Designing a nanobody against a Gammaproteobacterial N-terminal domain

The target is an N-terminal domain-containing protein from Gammaproteobacteria, and the sequence used may be only one domain of it. The binder is a nanobody of 116 residues. Both chains are numbered sequentially from their first residue, so binder numbers do not follow an antibody numbering scheme.

Target sequence: MCNINAVTQSVYSAKNQELLDEHKQKFALSSEQWAGFRQWVEAGRKVKKGAKGCEIFMVCEKKVENEGKQEGDEDKKRQVVKSVYVFNKDHTEALEQSSQAH

Starting binder sequence: EVKLVESGGGLVQPGGSLRLSCAASGSIFSKMQIGWYRQTPGKQRDLVADIDSDGDTFYGDSVKGRFTISRDNTKNTVYLQMNSLKPEDTAVYYCYGYDEYGIFYWGQGTQVTVSS

Computed backbone of the complex, before any changes:
């Protein structure tokens, strides 16, 4: 089964699938749904205190900072690899008033 | 082990400013990602801002241009400067964070009230 982002419904890369599967085994988690803290809040859930997130790696586009940039240069974008933590749905709980029992 | 303690909340008039502080107790502050979440009474919950260990920042759409997050690793503290405050900013503001091991932490919350 493939791990997915619970908010975007995107399937994680093969490398990230390995990291997520290893994390699920280590912490005895069963859900295939993951999201960052921000995304879980948008989905009406909060990460439990003390939860262990899984570090995954994302390719992002970022504007080049102006170090060494000459006058008149256009804004440039480059790809950077950035790590982020995602949390399994099993480590979340429904926010109050949403009343979706876990 | 790690504790996050908020301070700086209070009552302020519309258009005013406040600075919130989140002090982390514990030995690994410089490696934490720390931010602010707010719960508005009877309204949706908002991510306000966060800052990672490299100093990269994120801001929620509703606060961009008005709020500034910063960190001072010598004081183990993250600051949220809130300017041009509006009644809609009234909320309990919670500091949150996770460390280099991915362990998630919450603060106790501090009340900010913007009222004429």
């Amino acid at each position: 089964m493939c791990n997915i982002n619970a908010v975007t419904q995107s399937v994680y890369s093969a490398k990230n699938q390995e990291l997520l599967d290893e994390h699920k085994q280590k912490f005895a988690l069963s859900s295939e749904q993951w999201a960052g803290f921000r995304q879980w809040v948008e989905a009406g859930r909060k990460v439990k205190k003390g939860a262990k997130g899984c570090e995954i790696f994302m390719v992002c586009e970022k504007k080049v900072e102006n170090e060494g940039k000459q006058e008149g240069d256009e804004d440039k974008k480059r790809q950077v690899v950035k790590s982020v933590y995602v949390f399994n749905k099993d480590h979340t709980e429904a926010l109050e008033q949403s009343s979706q029992a876990h | 082990e790690v504790k996050l303690v908020e301070s700086g909340g209070g009552l302020v008039q519309p258009g005013g400013s406040l600075r919130l502080s989140c002090a982390a107790s514990g030995s690994i502050f410089s490696k934490m990602q720390i931010g602010w979440y707010r719960q508005t009474p009877g309204k949706q919950r908002d991510l306000v801002a966060d800052i990672d260990s490299d100093g990269d920042t994120f801001y929620g759409d509703s606060v961009k241009g008005r709020f500034t997050i910063s960190r001072d690793n010598t004081k183990n503290t993250v600051y949220l400067q809130m300017n041009s405050l509006k009644p809609e900013d009234t909320a309990v503001y919670y500091c949150y964070g996770y460390d280099e091991y991915g362990i998630f932490y919450w603060g106790q919350g501090t009340q900010v009230t913007v009222s004429s």

Every structure and every binding outcome described here is computed; nothing has been measured in a laboratory.

The starting design sits on a patch of the target that is part greasy, part basic. At its centre is target Phe37, contacted by binder Leu47, Tyr96, Phe104 and Trp106. Phe104, in the third binding loop (CDR3), also packs against target Val47 and Phe87, while its backbone hydrogen-bonds with the backbone of Gly50 and Ala51. Close by, binder Asp50 in CDR2 forms a salt bridge with target Arg38, which Phe58 also covers. The rest of CDR3 runs along the target: Tyr98 packs on Tyr85, the backbones of Glu100 and Tyr101 hydrogen-bond to Tyr85 and Lys52, Gly102 pairs with Gly53 backbone to backbone, and Ile103 rests on Gly50 and Lys52. At the edges, framework Arg45 packs on Leu95 and Trp106 reaches Lys46 and Lys49.

The first candidate carries Ile28Asp + Phe58Val + Tyr101His, and it scores below the parent sequence, which is kept. In the parent, Ile28 (CDR1) has no lasting target contact, Phe58 covers Arg38, and Tyr101 holds Lys52 through its backbone. The variant gets no reliable placement, so its new contacts are unknown. Valine offers Arg38 less surface than phenylalanine, which may contribute, but three changes arrive together.

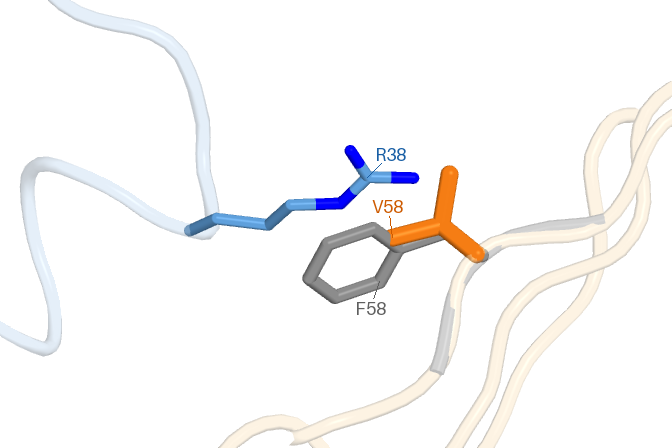
Phe58Val modelled on the earlier pose, beside target Arg38, with the old side chain gray, the new one orange and the target blue. In every panel, a dashed line is a polar contact in that particular model; the discussion ignores those that don't recur across predictions.

The next candidate keeps two of those changes, Phe58Val + Tyr101His, and leaves Ile28 alone. Its predicted binding is again weaker than the parent's, so the starting design stays in place. Aspartate at 28 is therefore not needed for a poor result. The smaller side chain over Arg38 remains a possible cause, though the pair cannot be separated and the variant's pose is uncertain.

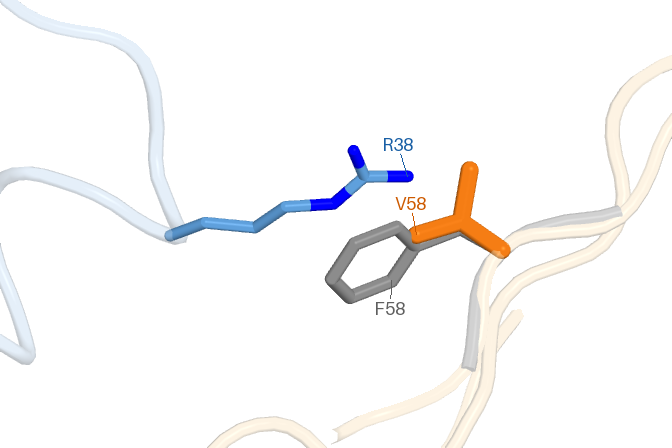
Phe58Val without the change at position 28, modelled on the earlier pose beside target Arg38.

Asp56Ser + Ile103Phe comes next, and is expected to reduce affinity; the parent sequence is retained. Asp56, in CDR2, makes no steady contact, whereas Ile103 lies against target Gly50 and Lys52. Phenylalanine is bulkier than isoleucine and may be hard to fit there, but the model does not place it dependably, and the serine change is not tested separately.

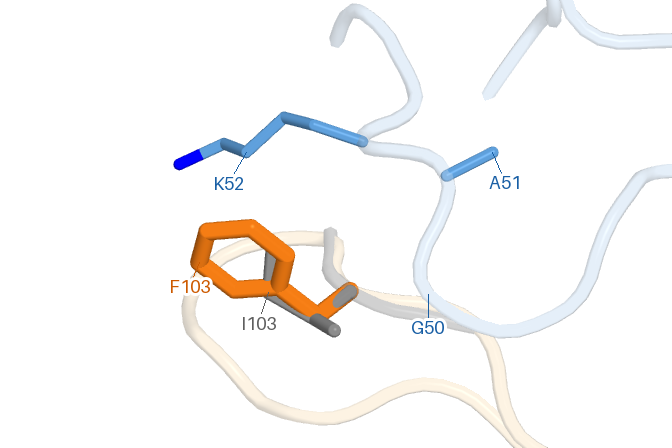
Ile103Phe in CDR3, near target Gly50, Ala51 and Lys52.

The candidate with Gly102Ser + Phe104Pro scores below the parent, which carries on unchanged. Both positions pair with the target's backbone, Gly102 with Gly53 and Phe104 with Gly50 and Ala51, and Phe104 also fills the space between Phe37, Val47 and Phe87. Proline has no aromatic ring and no backbone NH, so it is probably a poor stand-in, though the effect of serine is not isolated.

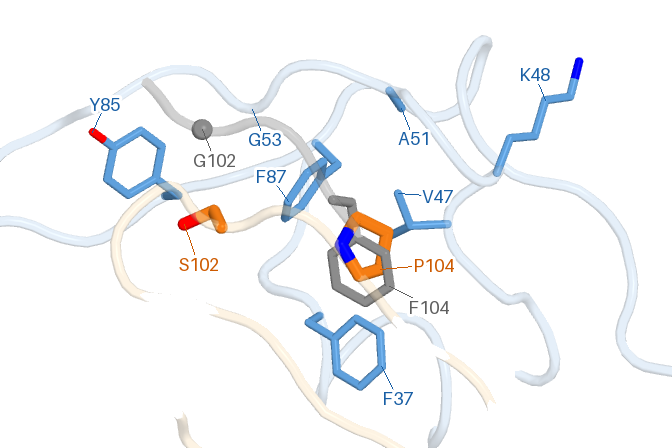
Gly102Ser and Phe104Pro, with target Phe37, Val47, Lys48, Ala51, Gly53, Tyr85 and Phe87.

Asp99Ile is a single substitution in CDR3, and its predicted affinity is lower than the parent's; it is not adopted. Asp99 only grazes target Tyr85, so contact alone does not account for the drop. Losing a negative charge opposite a lysine-rich target is one plausible reason.

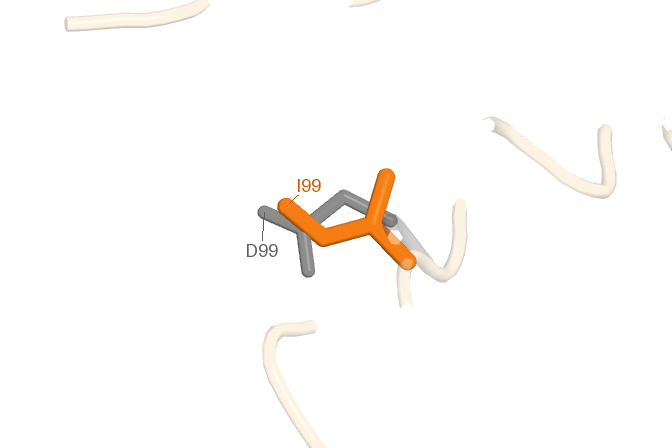
Asp99Ile modelled on the earlier pose, where no target residue is close enough to be drawn.

Gln33Trp + Phe58Val + Tyr101His returns to the earlier pair and adds a tryptophan in CDR1. This candidate scores far above the parent and becomes the new parent sequence. Gln33 hardly meets Arg38, while Trp33 packs on target Phe37. Val58 still covers Arg38, His101 keeps the backbone hydrogen bond to Lys52, and the side chain of Arg45 gains one to the backbone of Glu96. Since the pair without Trp33 falls below the same parent, the tryptophan is what turns the result around, probably by adding a large aromatic surface against Phe37.

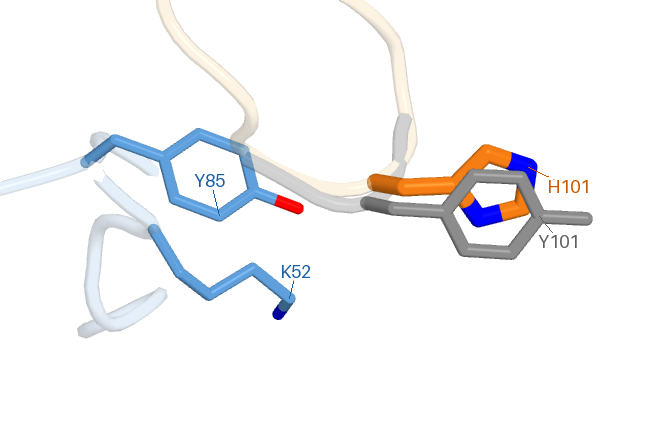
Tyr101His in CDR3, close to target Lys52 and Tyr85.

On that background, Tyr96Val + Glu100Arg is expected to enhance affinity, a plain improvement, and both changes are carried forward. Val96 still packs on target Phe37, and residue 100 still hydrogen-bonds to Tyr85 through its backbone. Elsewhere, binder Tyr37 now packs on target Phe37, and Leu47 gains a backbone hydrogen bond to Arg38 while losing its packing on Val41. The smaller valine may leave room for Tyr37. The contacts show no direct role for the arginine side chain, and the two changes are not separated.

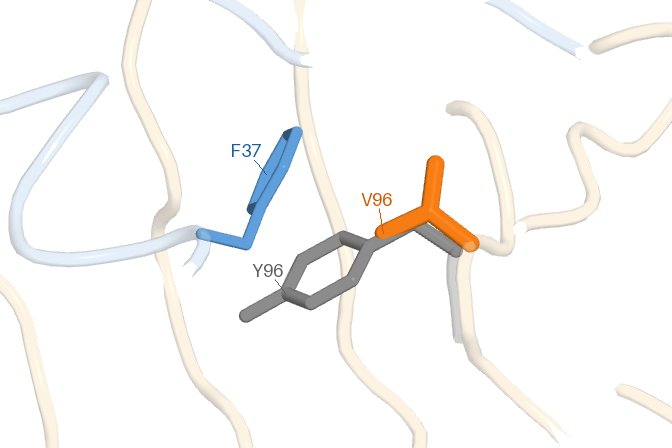
Tyr96Val in CDR3, facing target Phe37.

Asp54Ser + Phe104Trp scores far below the parent and is dropped. Asp54 in CDR2 only brushes target Lys82, but Phe104 sits amid Phe37, Val47 and Phe87. Tryptophan keeps the aromatic character yet is larger, so it may be too big for this site. Its pose is not settled, and serine could also contribute.

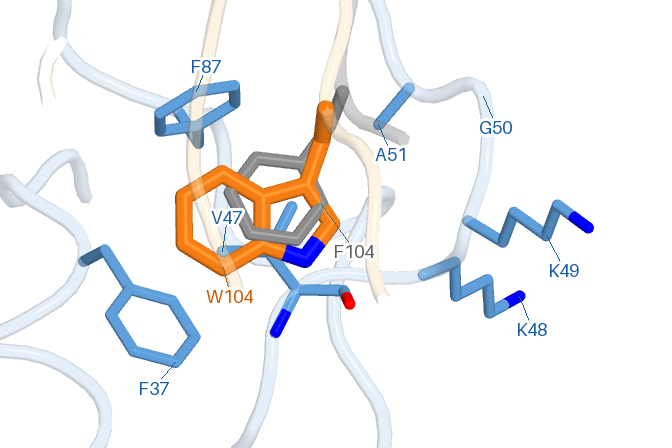
Phe104Trp, surrounded by target Phe37, Val47, Lys48, Lys49, Gly50, Ala51 and Phe87.

With Asp99Lys alone, predicted binding is much weaker, and the parent sequence stands. Asp99 touches Tyr85 only lightly, as before. Here the negative charge is not just removed but reversed, which probably suits a target rich in lysine even less.

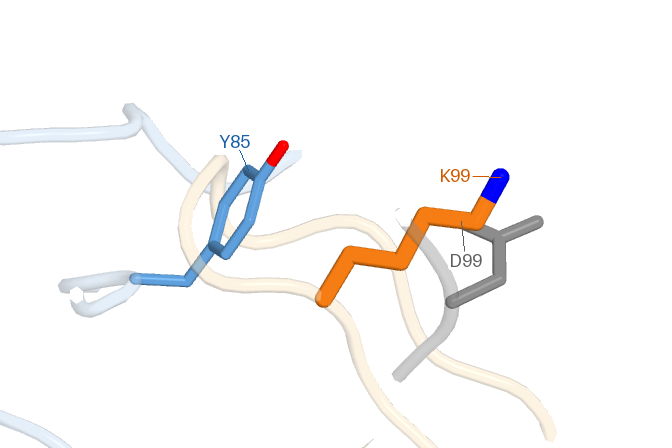
Asp99Lys modelled on the earlier pose, near target Tyr85.

Asp50Asn + Tyr59Trp, both in CDR2, gives a candidate with far lower predicted affinity, so neither change is kept. Asp50 holds the salt bridge to target Arg38, and Tyr59 lies lightly against the same residue. Asparagine is similar in size to aspartate but carries no charge, so it cannot form that salt bridge; this is a likely part of the loss, with tryptophan's share unknown.

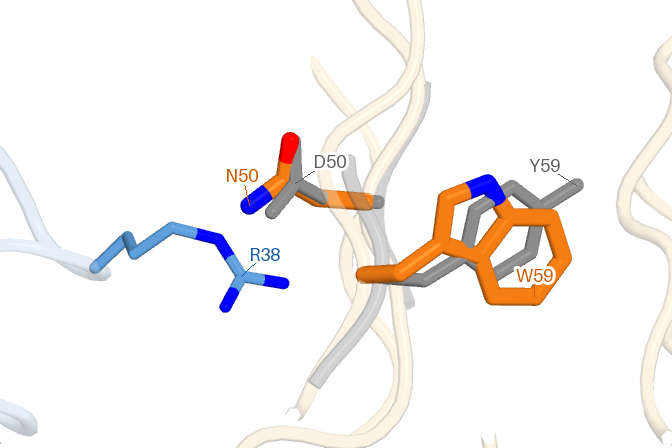
Asp50Asn and Tyr59Trp modelled on the earlier pose, beside target Arg38.

His101Tyr restores the starting residue at this position, and the candidate scores above the parent, becoming the parent in its turn. In the model before the change, His101 only skims Tyr85; Tyr101 regains the backbone hydrogen bond to Lys52, while Ile103 gives up its packing on that lysine. The recovered bond may help, although it comes from the backbone and His101 also forms it in an earlier model, so the side chain's own part is unclear.

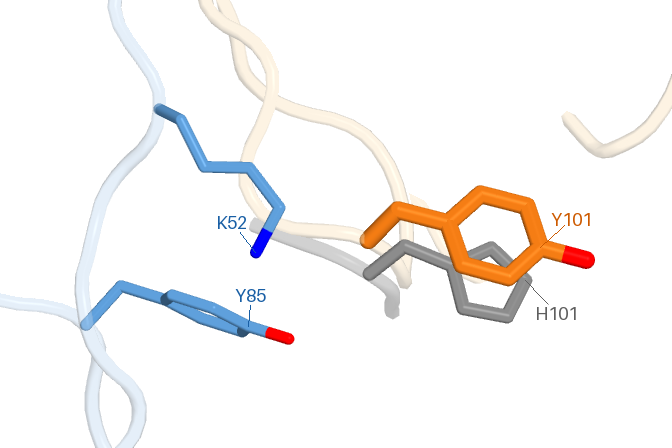
His101Tyr in CDR3, near target Lys52 and Tyr85.

Phe104Pro now appears by itself, and it is expected to reduce affinity sharply; phenylalanine stays. With no partner change to share the blame, the loss belongs to this position. Proline takes away the aromatic side chain that meets Phe37, Val47 and Phe87, and it lacks the backbone NH of other residues, either of which could explain the drop.

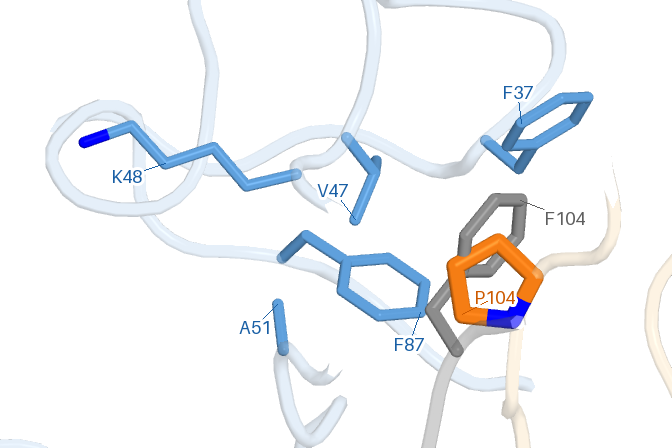
Phe104Pro as a single change, with target Phe37, Val47, Lys48, Ala51 and Phe87.

Asp99His + Tyr101Phe scores far below the parent and is set aside. Tyr101 holds Lys52 through its backbone, and Asp99 lies near Tyr85. Phenylalanine differs from tyrosine only by the missing hydroxyl, while histidine removes the negative charge at 99. That lost charge may matter, but the pair does not show which change does the harm.

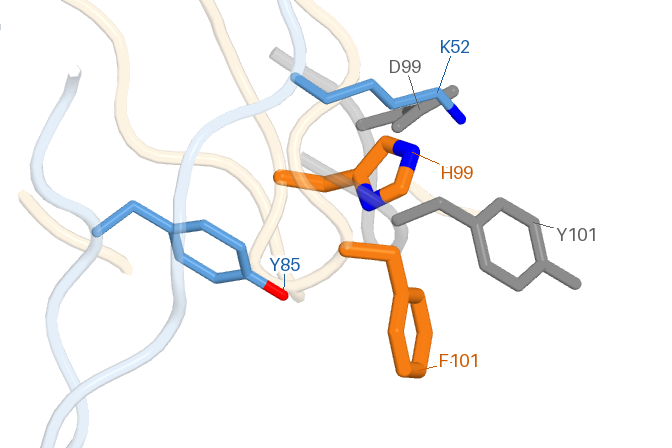
Asp99His and Tyr101Phe, near target Lys52 and Tyr85.

In Tyr59Gln + Tyr98Val + Phe104Ile, three aromatic residues are replaced at once, and predicted binding is far weaker; the parent is unchanged. Tyr98 packs on target Tyr85 and Phe87, and Phe104 on Phe37, Val47 and Phe87. Losing aromatic surface against these residues is a reasonable explanation, but not one that can be assigned to a single position.

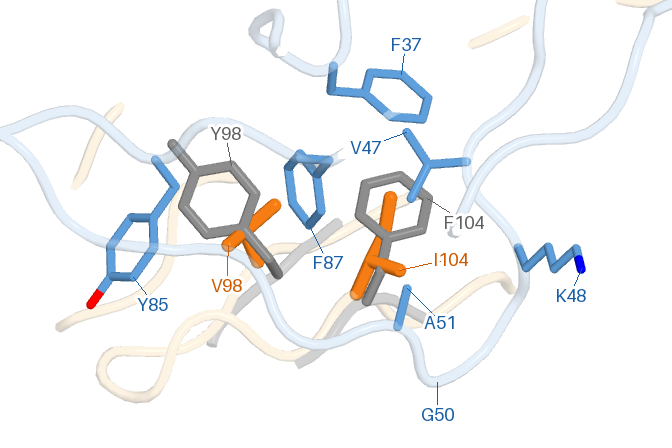
Tyr98Val and Phe104Ile, with target Phe37, Val47, Lys48, Gly50, Ala51, Tyr85 and Phe87.

Asp50Pro + Val58Glu + Tyr101Val also has far lower predicted affinity than the parent, and none of it is retained. Asp50 is the salt-bridge partner of target Arg38, Val58 packs on that arginine, and Tyr101 bonds to Lys52 by its backbone. Proline cannot supply the charge of Asp50, and the glutamate at 58 evidently does not make up for the combined changes.

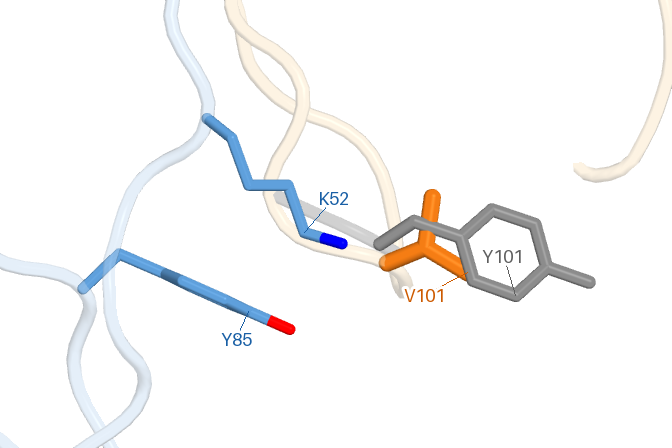
Tyr101Val in CDR3, near target Lys52 and Tyr85.

Tyr59Arg, tested alone, scores far below the parent sequence, which remains in place. Tyr59 makes only slight contact with target Arg38, so the size of the fall is more than the contacts explain. Placing a second positive charge near Arg38 may well be unfavorable.

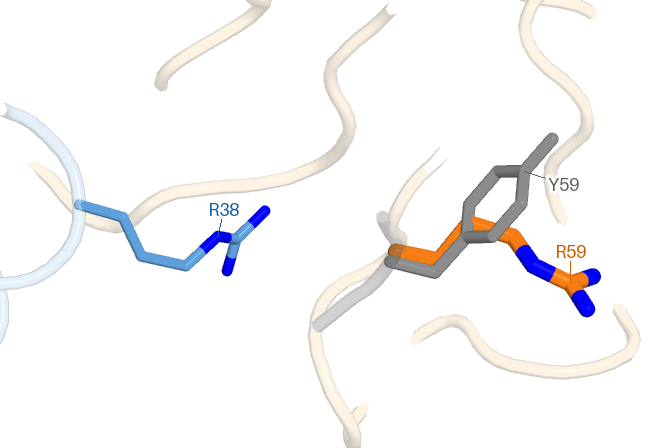
Tyr59Arg modelled on the earlier pose, beside target Arg38.

Val96Tyr + Phe104Leu brings back the original tyrosine at 96 and trims 104. Predicted binding is much weaker, and the parent holds. Val96 and Phe104 both pack on target Phe37. Leucine is greasy but not aromatic, which may make it a poor replacement at 104; whether tyrosine at 96 also costs something cannot be told from this pair.

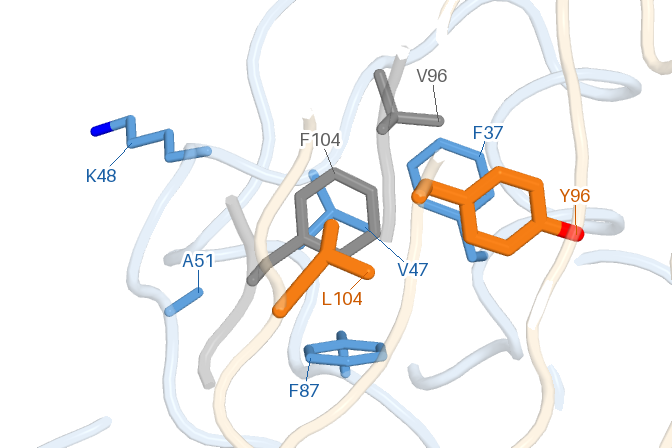
Val96Tyr and Phe104Leu, with target Phe37, Val47, Lys48, Ala51 and Phe87.

Asp50Tyr + Asp99Gly is expected to reduce affinity by a large margin, and the parent sequence is kept. Tyrosine cannot replace the charge that Asp50 offers target Arg38, and glycine removes the one at 99. Two lost negative charges fit the outcome, without showing how much each contributes.

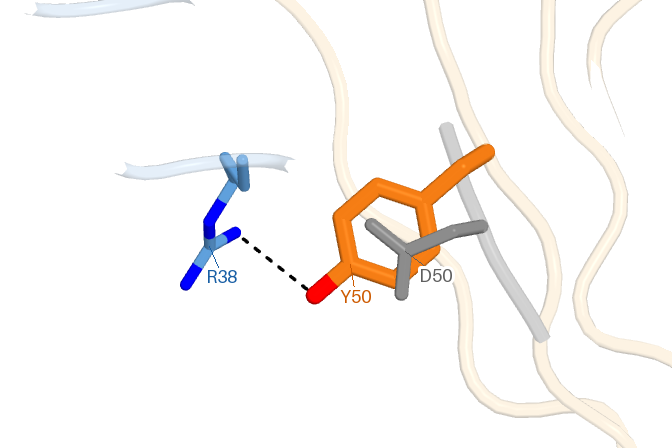
Asp50Tyr in CDR2, beside target Arg38.

The best design overall is the candidate created by His101Tyr. Relative to the start it carries Gln33Trp, Phe58Val, Tyr96Val and Glu100Arg, with tyrosine back at 101, and it scores far above the starting design.

Final binder sequence: EVKLVESGGGLVQPGGSLRLSCAASGSIFSKMWIGWYRQTPGKQRDLVADIDSDGDTVYGDSVKGRFTISRDNTKNTVYLQMNSLKPEDTAVYYCVGYDRYGIFYWGQGTQVTVSS

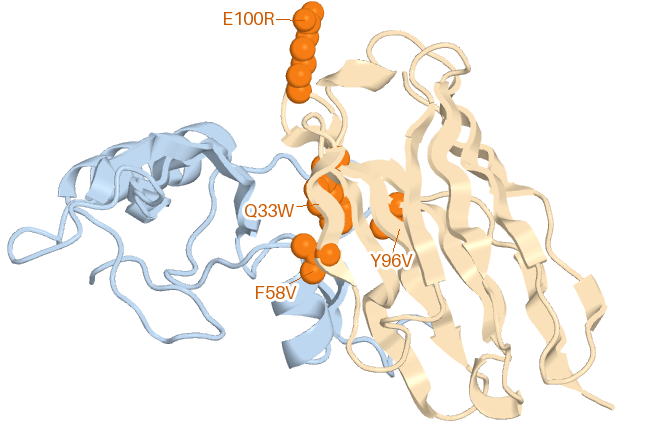
The whole final complex, with the target pale blue, the binder pale orange and the side chains that differ from the start shown as orange spheres.

What the predictions favor is a binder built around target Phe37. Trp33, Tyr37, Leu47, Val96, Phe104 and Trp106 all pack on it, and the clearest gain comes from putting a large aromatic residue at 33. Position 104 calls for phenylalanine: proline fails alone, and tryptophan, isoleucine and leucine all fail in combinations. Position 96 accepts a small greasy valine, though its benefit is tied to Glu100Arg. Tyr98, against Tyr85 and Phe87, is best left aromatic, on the evidence of one combined trial.

Near target Arg38, a negative charge at 50 looks valuable, since asparagine, proline and tyrosine all accompany large losses, though never alone. Valine at 58 is compatible with strong predicted binding once Trp33 is present. Tyr59 is worth keeping; arginine there is costly by itself. Asp99 also deserves to stay, because isoleucine and lysine each lower the prediction alone, even though its contact is slight. At 101, tyrosine is preferred over histidine in the improved background. The things to avoid are added positive charge at 59 or 99, loss of the acid at 50, and any reshaping of 104.